# A minibinder for a pyridoxamine 5'-phosphate oxidase family protein

Let's begin with a histidine. It sits on a strand of our target, between a patch of aromatic and aliphatic side chains and a stretch of chain carrying two lysines. The target is a pyridoxamine 5'-phosphate oxidase family protein from Candidatus Bathyarchaeota archaeon, and facing it is an 88-residue minibinder.

Target sequence: MCAEDMSLADVERFLCYARVGRLGVVLKNGTPYVVPAGFGYSDCKVFFHTCSKGLKIDALRRNANVRFEVDEALSDASMFKSVILFSKAEIISDKEEMIPYLQKLIDKYCVSENFDAYMNKPGRNREKELEAVRIVTITPSKVTSKKYVL

Starting binder: GESEEDMDEEEIEAELRELERDLKEQFRASGIDADGLVSEAFDAVRSGDEERFNRAKSELLRANKGFNFFIYYLLDRAAEILYIVINS

The predicted pose of the binder on its target:
């Protein structure tokens, strides 16, 4: 039983390669709402895209306090690690400001293409799609972490 | 409560039809025939069947060549409507 805090360098390395985290928000009635989110990490912040309308974005506009959790476990249980980010989330709505973040997400999750090429495909509508999404950034005020190795 | 919880059945169905149409169009534009799988996902939303929805979503994401973020938006919005249906 060897649970230890991770070094800052190990936390940042983990956030760079991990692909899915969990966003926790507080709904209007005070109830927690937790969803998975594909995310990017750079410049000491986590970022992801979300719908411009709906439960998550309404909750964030009402109460920006969030937790963002990332974990990994090997299938044989020989290693487990987790990181929790404590933050007030920020919402980016400006299209030109969102594009660099969308580019980073494309680079992490897709075959690397510049944003213009990514949008210049059949069935894509740049204006409609940019209006439908928001970027949420999480610059942590506090980070907790644990790593367990057999 | 949330403003989304005030949607009546007609408003929910109208949005589901629009999302379903858009999602089918995204796959068709990519040369992928996913009509049946998309229909299954949205039938699951209408019936409040979370497990069925998650299975269809997983298959649709595997078919999403190039990780089109608009497809993620459409599925994410569908999942929120499912949450509303289940908790109504």

Every structure and binding outcome here is computed, not measured.

That histidine is target H49, and binder F69 and Y72 rest against it from helix 4. Farther along that helix, E80 forms a salt bridge with target K56 and hydrogen bonds to the backbone of L55 and K56. Helix 1 contributes E15 and D22, which pair with target K53 and K128. Each step mutates the best design so far, which we'll call the template.

## Step 1: N68H+Y73I

Relative to the starting design, N68H+Y73I is predicted to bind better. In the loop before helix 4, H68 keeps the hydrogen bond to target R124. On the helix, Y73 touches target C51 and A132, whereas I73 meets H49, T50, C51 and V133. A compact, branched side chain may suit these strands, though we can't divide the credit. Both mutations enter the template.

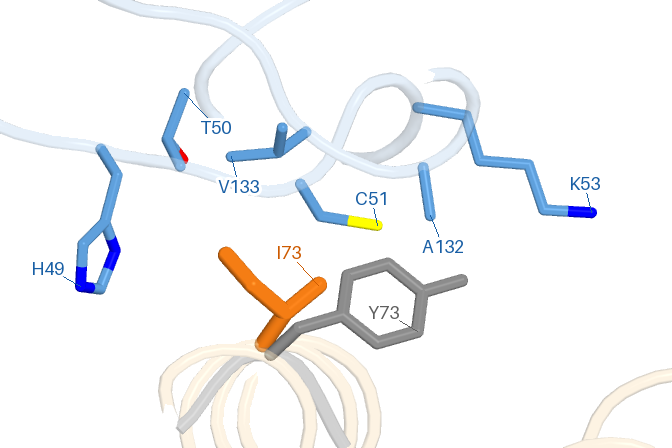
Y73I beside target H49, T50, C51 and V133, with the old side chain gray, the new one orange and target residues blue. The close-ups each come from a single predicted structure, whose polar contacts are dashed; the description keeps to bonds found in a majority of the models.

## Step 2: D6E+E80A

With D6E+E80A in place, predicted binding is far weaker than for the template, and no reliable bound arrangement emerges. D6E preserves the loop charge that pairs with target K28, but alanine cannot make E80's salt bridge or hydrogen bonds. That makes E80A the likelier culprit, and we keep neither.

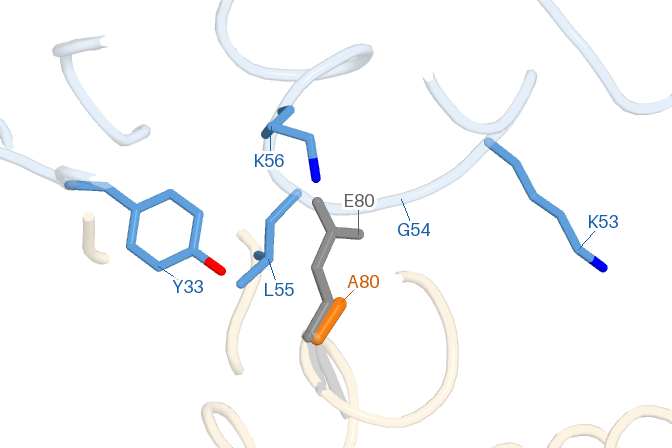
E80A laid onto the earlier pose, near target G54, L55 and K56.

## Step 3: F67H+E80I

As for F67H+E80I, modelled binding suffers greatly, and the binder's placement becomes uncertain. Histidine makes loop position 67, beside target C110, more polar. Isoleucine could plausibly touch target L55, but its side chain cannot accept hydrogen bonds as E80 does. The template stands.

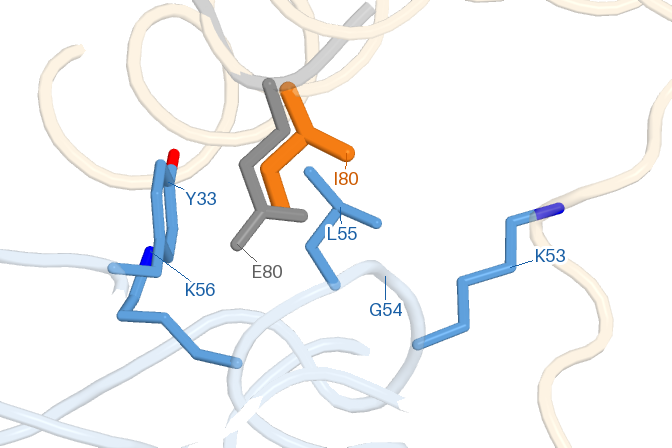
E80I superimposed on the earlier pose, beside target L55 and K56.

## Step 4: E5K+D22N+D76F

Compared with the template, E5K+D22N+D76F is expected to bind far worse. The three original acids pair with target R62, K128 and K56, respectively. We have no trustworthy new contacts to inspect, but removing those charges and putting lysine near an arginine seems a poor match for this basic surface. We discard all three.

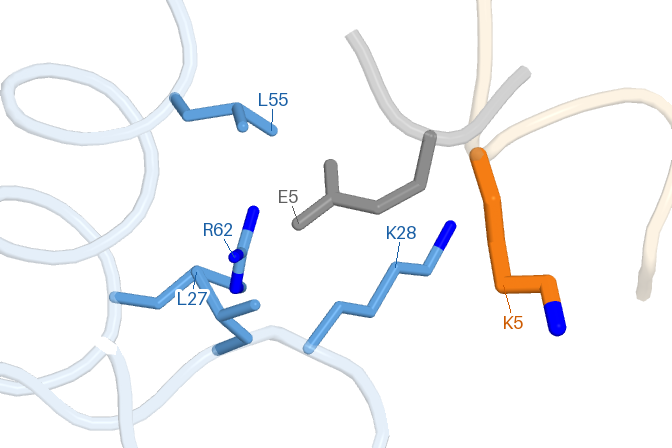
E5K overlaid on the earlier pose, near target K28 and R62.

## Step 5: H68Q+F69N

With H68Q+F69N, computed binding is much weaker than the template's. Q68 still hydrogen bonds to target R124, although its packing there goes. F69 reaches target H49, Y118, M119, E129 and V133, while N69 retains only H49. The binder's backbone hydrogen bonds to Y118 disappear too. Emptying this largely hydrophobic pocket is the likely cost, and we drop the pair.

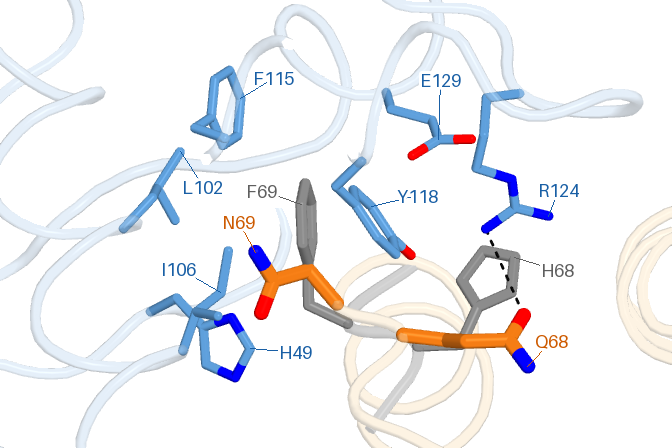
H68Q+F69N among target H49, Y118, R124 and E129.

## Step 6: D22I+F69R

For D22I+F69R, predicted binding falls sharply, leaving no dependable model of the complex. Isoleucine cannot keep D22's salt bridge to target K128, and arginine brings a charge to F69's pocket. Either could hurt, and neither goes forward.

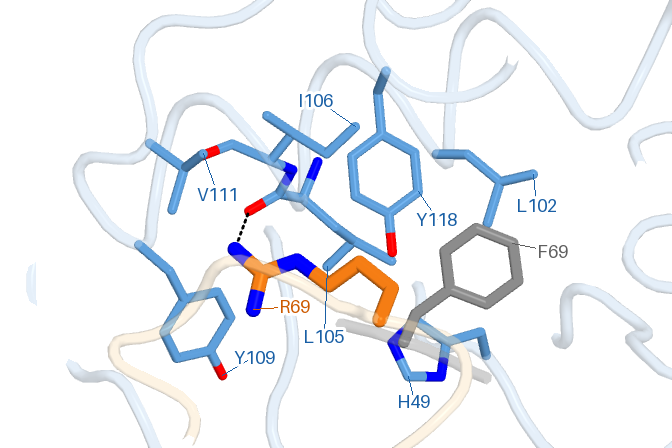
F69R with target H49, L102, I106 and Y118.

## Step 7: S30K+R77K

Against the template, S30K+R77K is predicted to bind far worse. S30, on helix 1, has no steady partner, while R77 lies against target C51 and G54. The variant can't be placed with confidence, and those few contacts don't explain so large a loss. We leave it behind.

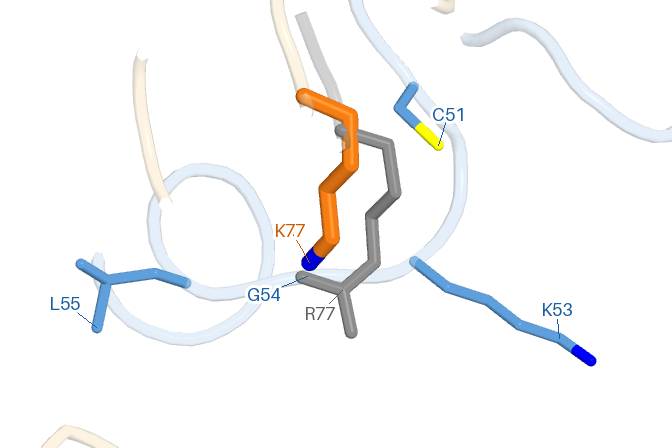
R77K near target C51, K53 and G54.

## Step 8: G1S+A29G+Y72L

Once G1S+A29G+Y72L is in place, predicted binding is stronger than for the template. Binder position 1 still has no steady contact, and position 29 still only grazes target P122 and G123. The visible difference is at 72: the template's tyrosine by now just brushes target H49, whereas leucine settles against it. That may explain the gain, but nothing isolates it. We carry all three forward.

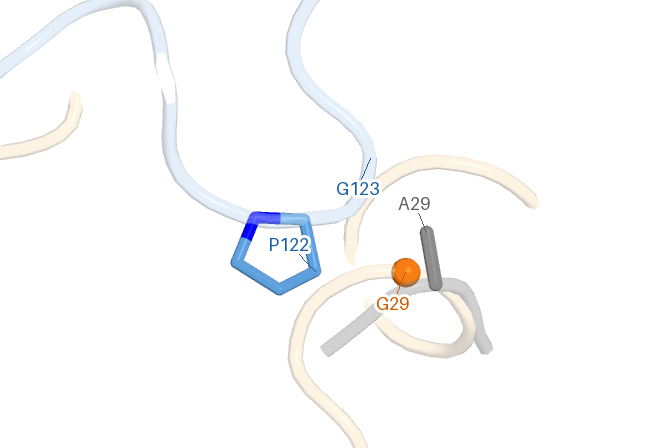
A29G next to target P122 and G123.

## Step 9: S3D+I73F+E80K

Turning to S3D+I73F+E80K, modelled binding suffers badly, and no convincing complex forms. Binder S3 is peripheral. Phenylalanine may crowd the strands where I73 fits, and E80K puts a positive charge opposite target K56. The template is unchanged.

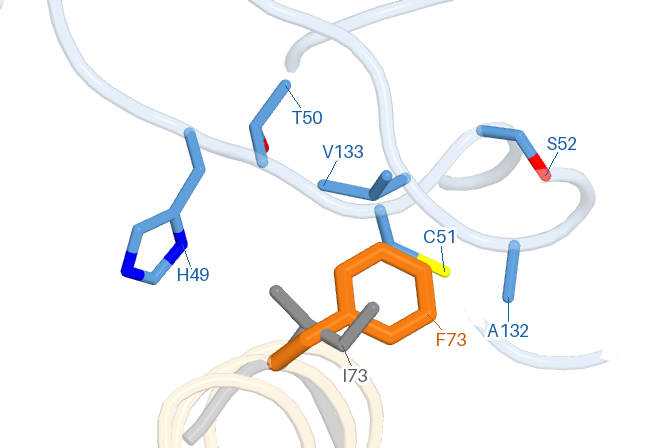
I73F laid onto the earlier pose, against target H49, C51 and V133.

## Step 10: G29W+F70D+I73F

Relative to the template, G29W+F70D+I73F is expected to bind much worse. F70 lies across target K128, E129 and A132, so aspartate would trade that packing for an acid beside an acid. The other two mutations add bulk near the target. Without a reliable structure these remain guesses, and we keep none.

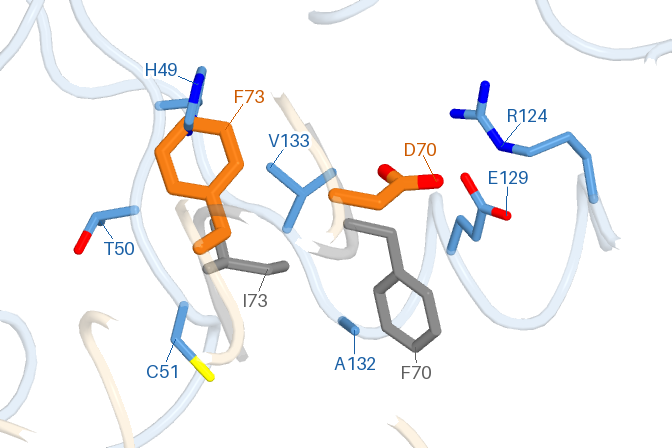
F70D+I73F overlaid on the earlier pose, near target H49, C51, E129 and A132.

## Step 11: F67Y+R77Y

With F67Y+R77Y, computed binding is stronger than the template's. Y67 stays against target L105, I106, Y109 and Y118 and gains a hydrogen bond to H49, while giving up the C110 contact and the backbone bond to Y118. Tyrosine seems suited to a greasy pocket with a histidine at its edge.

On helix 4, Y77 keeps target C51 and G54 and adds K53, perhaps because a neutral ring lies beside lysine more comfortably than arginine does. Binder G29 also gains a backbone hydrogen bond with target G123. This becomes our template.

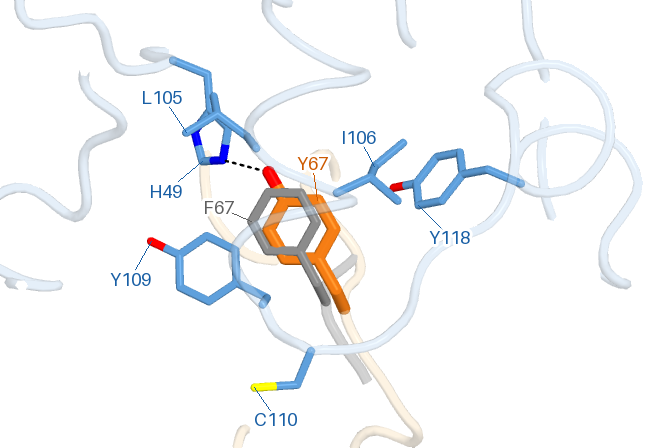
F67Y among target H49, L105, I106, Y109 and Y118.

## Step 12: S3A+F70Y

In the case of S3A+F70Y, predicted binding is essentially unaffected. A3 gives up only glancing contacts. Y70 loses target K128 but holds E129 and A132, suggesting that either ring serves. We stay with the template.

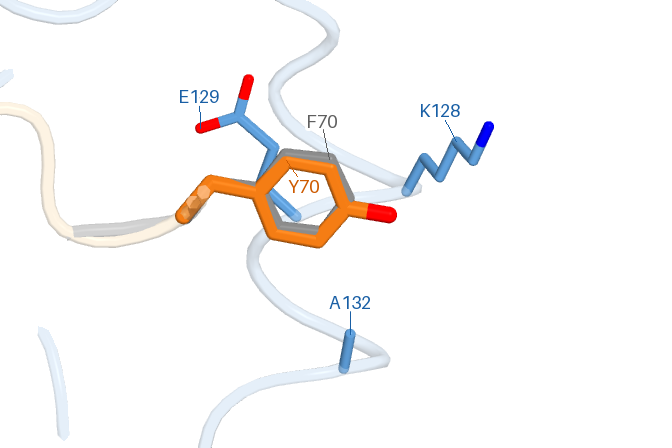
F70Y beside target K128, E129 and A132.

## Step 13: I73S+E80L

Next to the template, I73S+E80L is predicted to bind far worse, with no settled position on the target. Serine offers little of I73's hydrophobic surface, and leucine offers none of E80's polar bonds. Two anchors are presumably weakened at once, and we set both mutations aside.

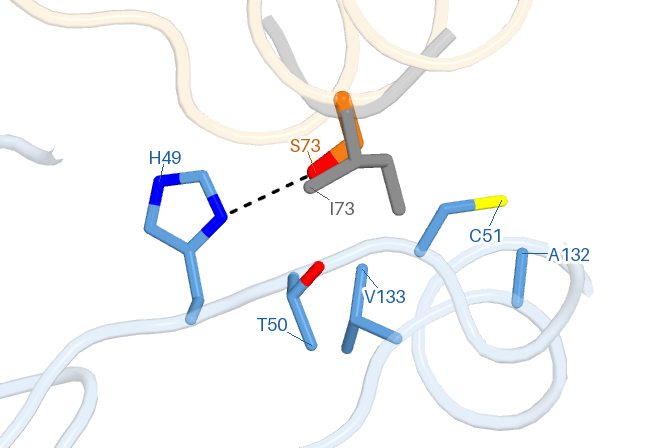
I73S facing target H49, T50, C51 and V133.

## Step 14: D6E+Y77M

With D6E+Y77M in place, binding is expected to be weaker than for the template. E6 preserves the salt bridge to target K28 and adds packing. M77 keeps target C51 and G54 but loses K53, which points toward the missing ring, although binder G29's backbone bond also goes. We retain D6 and Y77.

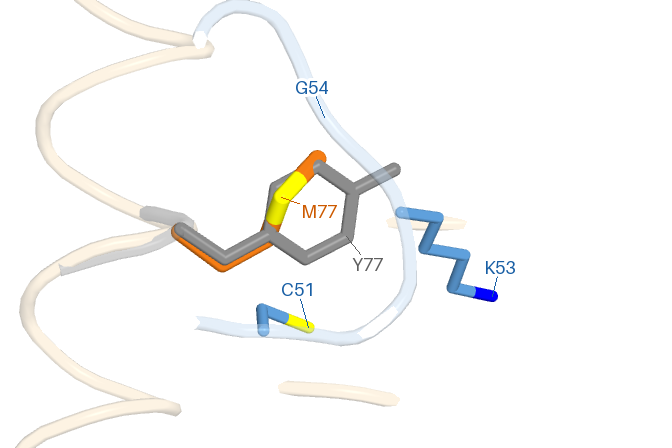
Y77M alongside target C51, K53 and G54.

## Step 15: F70M+E80K

As for F70M+E80K, computed binding drops steeply, and the bound arrangement is unresolved. Methionine keeps position 70 hydrophobic but removes its ring, while lysine again reverses the charge facing target K56. I suspect the reversal most, but both are dropped.

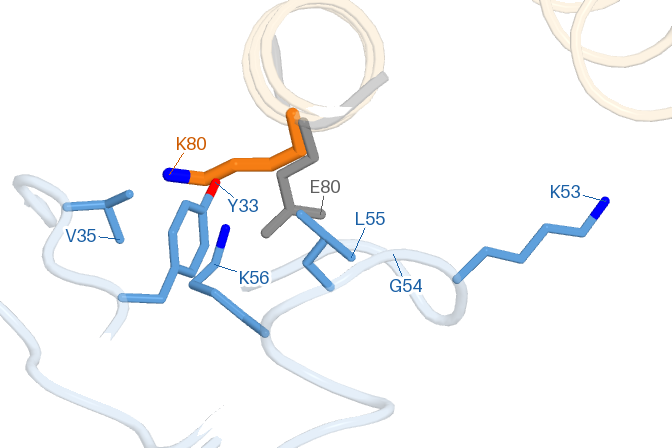
E80K superimposed on the earlier pose, near target K53, L55 and K56.

## Step 16: E2K+H68N+F70R

Compared with the template, E2K+H68N+F70R is predicted to bind worse. Binder position 2 has no steady contact either way. N68 loses the hydrogen bond to target R124, though asparagine makes that bond in the starting design. R70 touches target E129 but sits close to K128, where repulsion is plausible. The template holds.

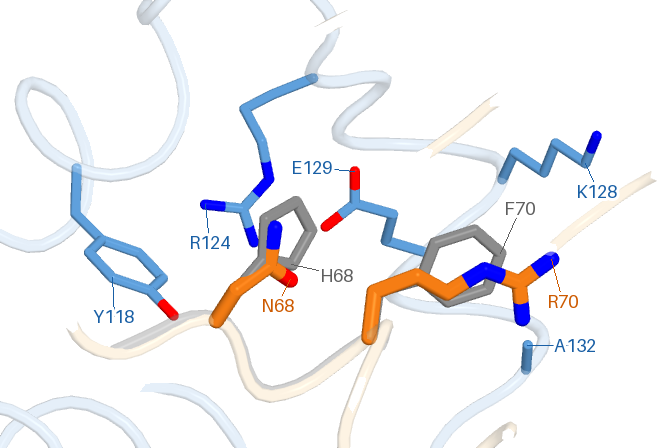
H68N+F70R near target R124, K128 and E129.

## Step 17: S30Q+F70Y+I84V

With S30Q+F70Y+I84V, modelled binding is about the same as the template's. Q30 finds no lasting partner, Y70 again rests on target E129 and A132, and the smaller V84, late in helix 4, still reaches target L55. The mutations appear tolerated, but aren't carried forward.

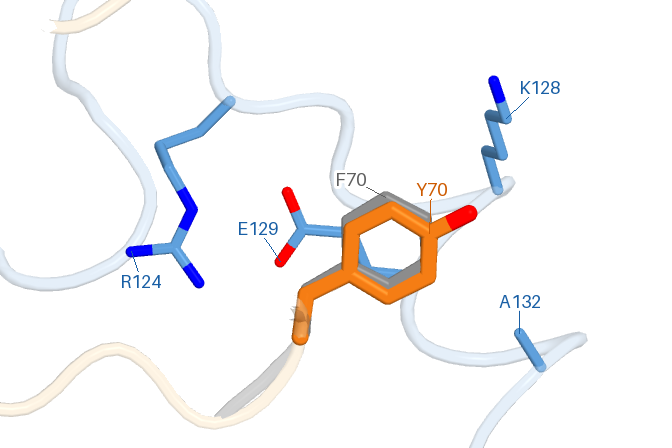
F70Y with target R124, K128, E129 and A132.

## Step 18: S3E+E25Q

For S3E+E25Q, predicted binding hardly changes. Where S3 only skims the target, E3 forms a salt bridge with R62, and Q25 remains at the fringe of target K128. Why no gain? Perhaps water competes for the new pair, or the neighboring target D58 offsets it. We keep the template.

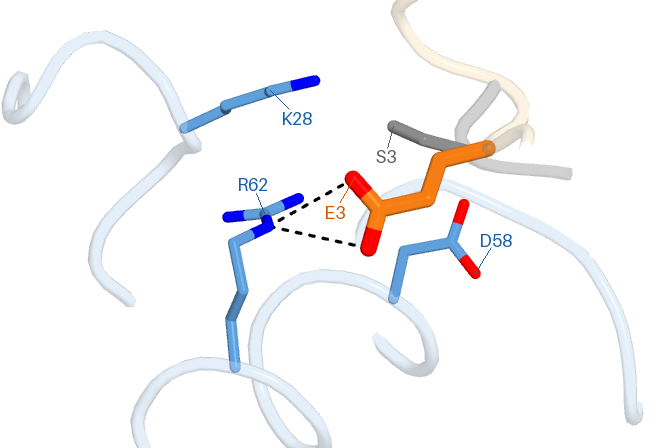
S3E near target K28, D58 and R62.

## Step 19: E15D+Y77M

Relative to the template, E15D+Y77M is expected to bind worse. The shorter D15 still pairs with target K53, but M77 again loses contact with that lysine. Seeing this with two different companion mutations strengthens the case for tyrosine. Neither mutation is kept.

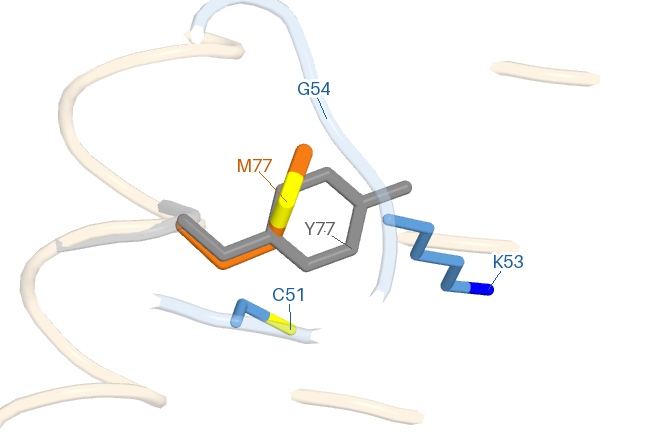
Y77M beside target C51, K53 and G54.

## The resulting design

Our best design is the template from step 11, carrying G1S+A29G+F67Y+N68H+Y72L+Y73I+R77Y. It is predicted to bind far better than the start, with a confidently modelled interface.

Final binder: SESEEDMDEEEIEAELRELERDLKEQFRGSGIDADGLVSEAFDAVRSGDEERFNRAKSELLRANKGYHFFILILLDYAAEILYIVINS

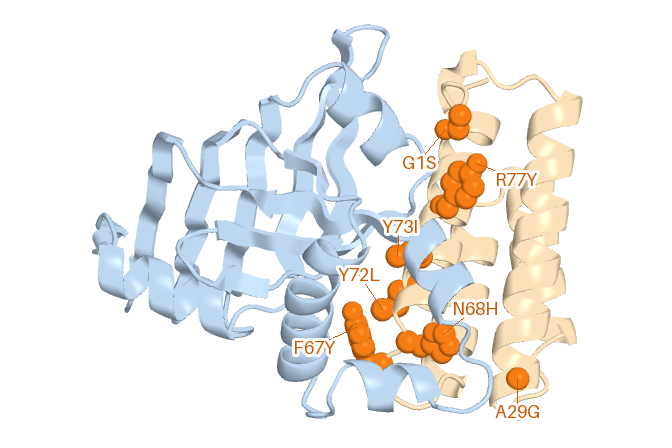
The whole final complex, with the target pale blue, the binder pale orange and side chains that differ from the start as orange spheres.

## What this target wants

The predictions favor a hydrophobic core on helix 4 and its preceding loop. Around target H49, that means binder F69 in the pocket, Y67 supplying a ring and a hydrogen bond, and aliphatic L72 and I73. Nearby, they favor phenylalanine or tyrosine at binder position 70, tyrosine at 77 against target K53, and a hydrogen-bonding partner for target R124 at 68.

Around that core, they favor acids facing the target's basic residues: binder E5, D6, E15, D22, D76 and especially E80, which engages both target K56 and the backbone. Every variant lacking E80 is predicted to fare far worse, although each carries other mutations too.

The same caution applies to what the predictions disfavor: polar or charged replacements at binder position 69, charges at 70, phenylalanine or serine at 73, and methionine at 77.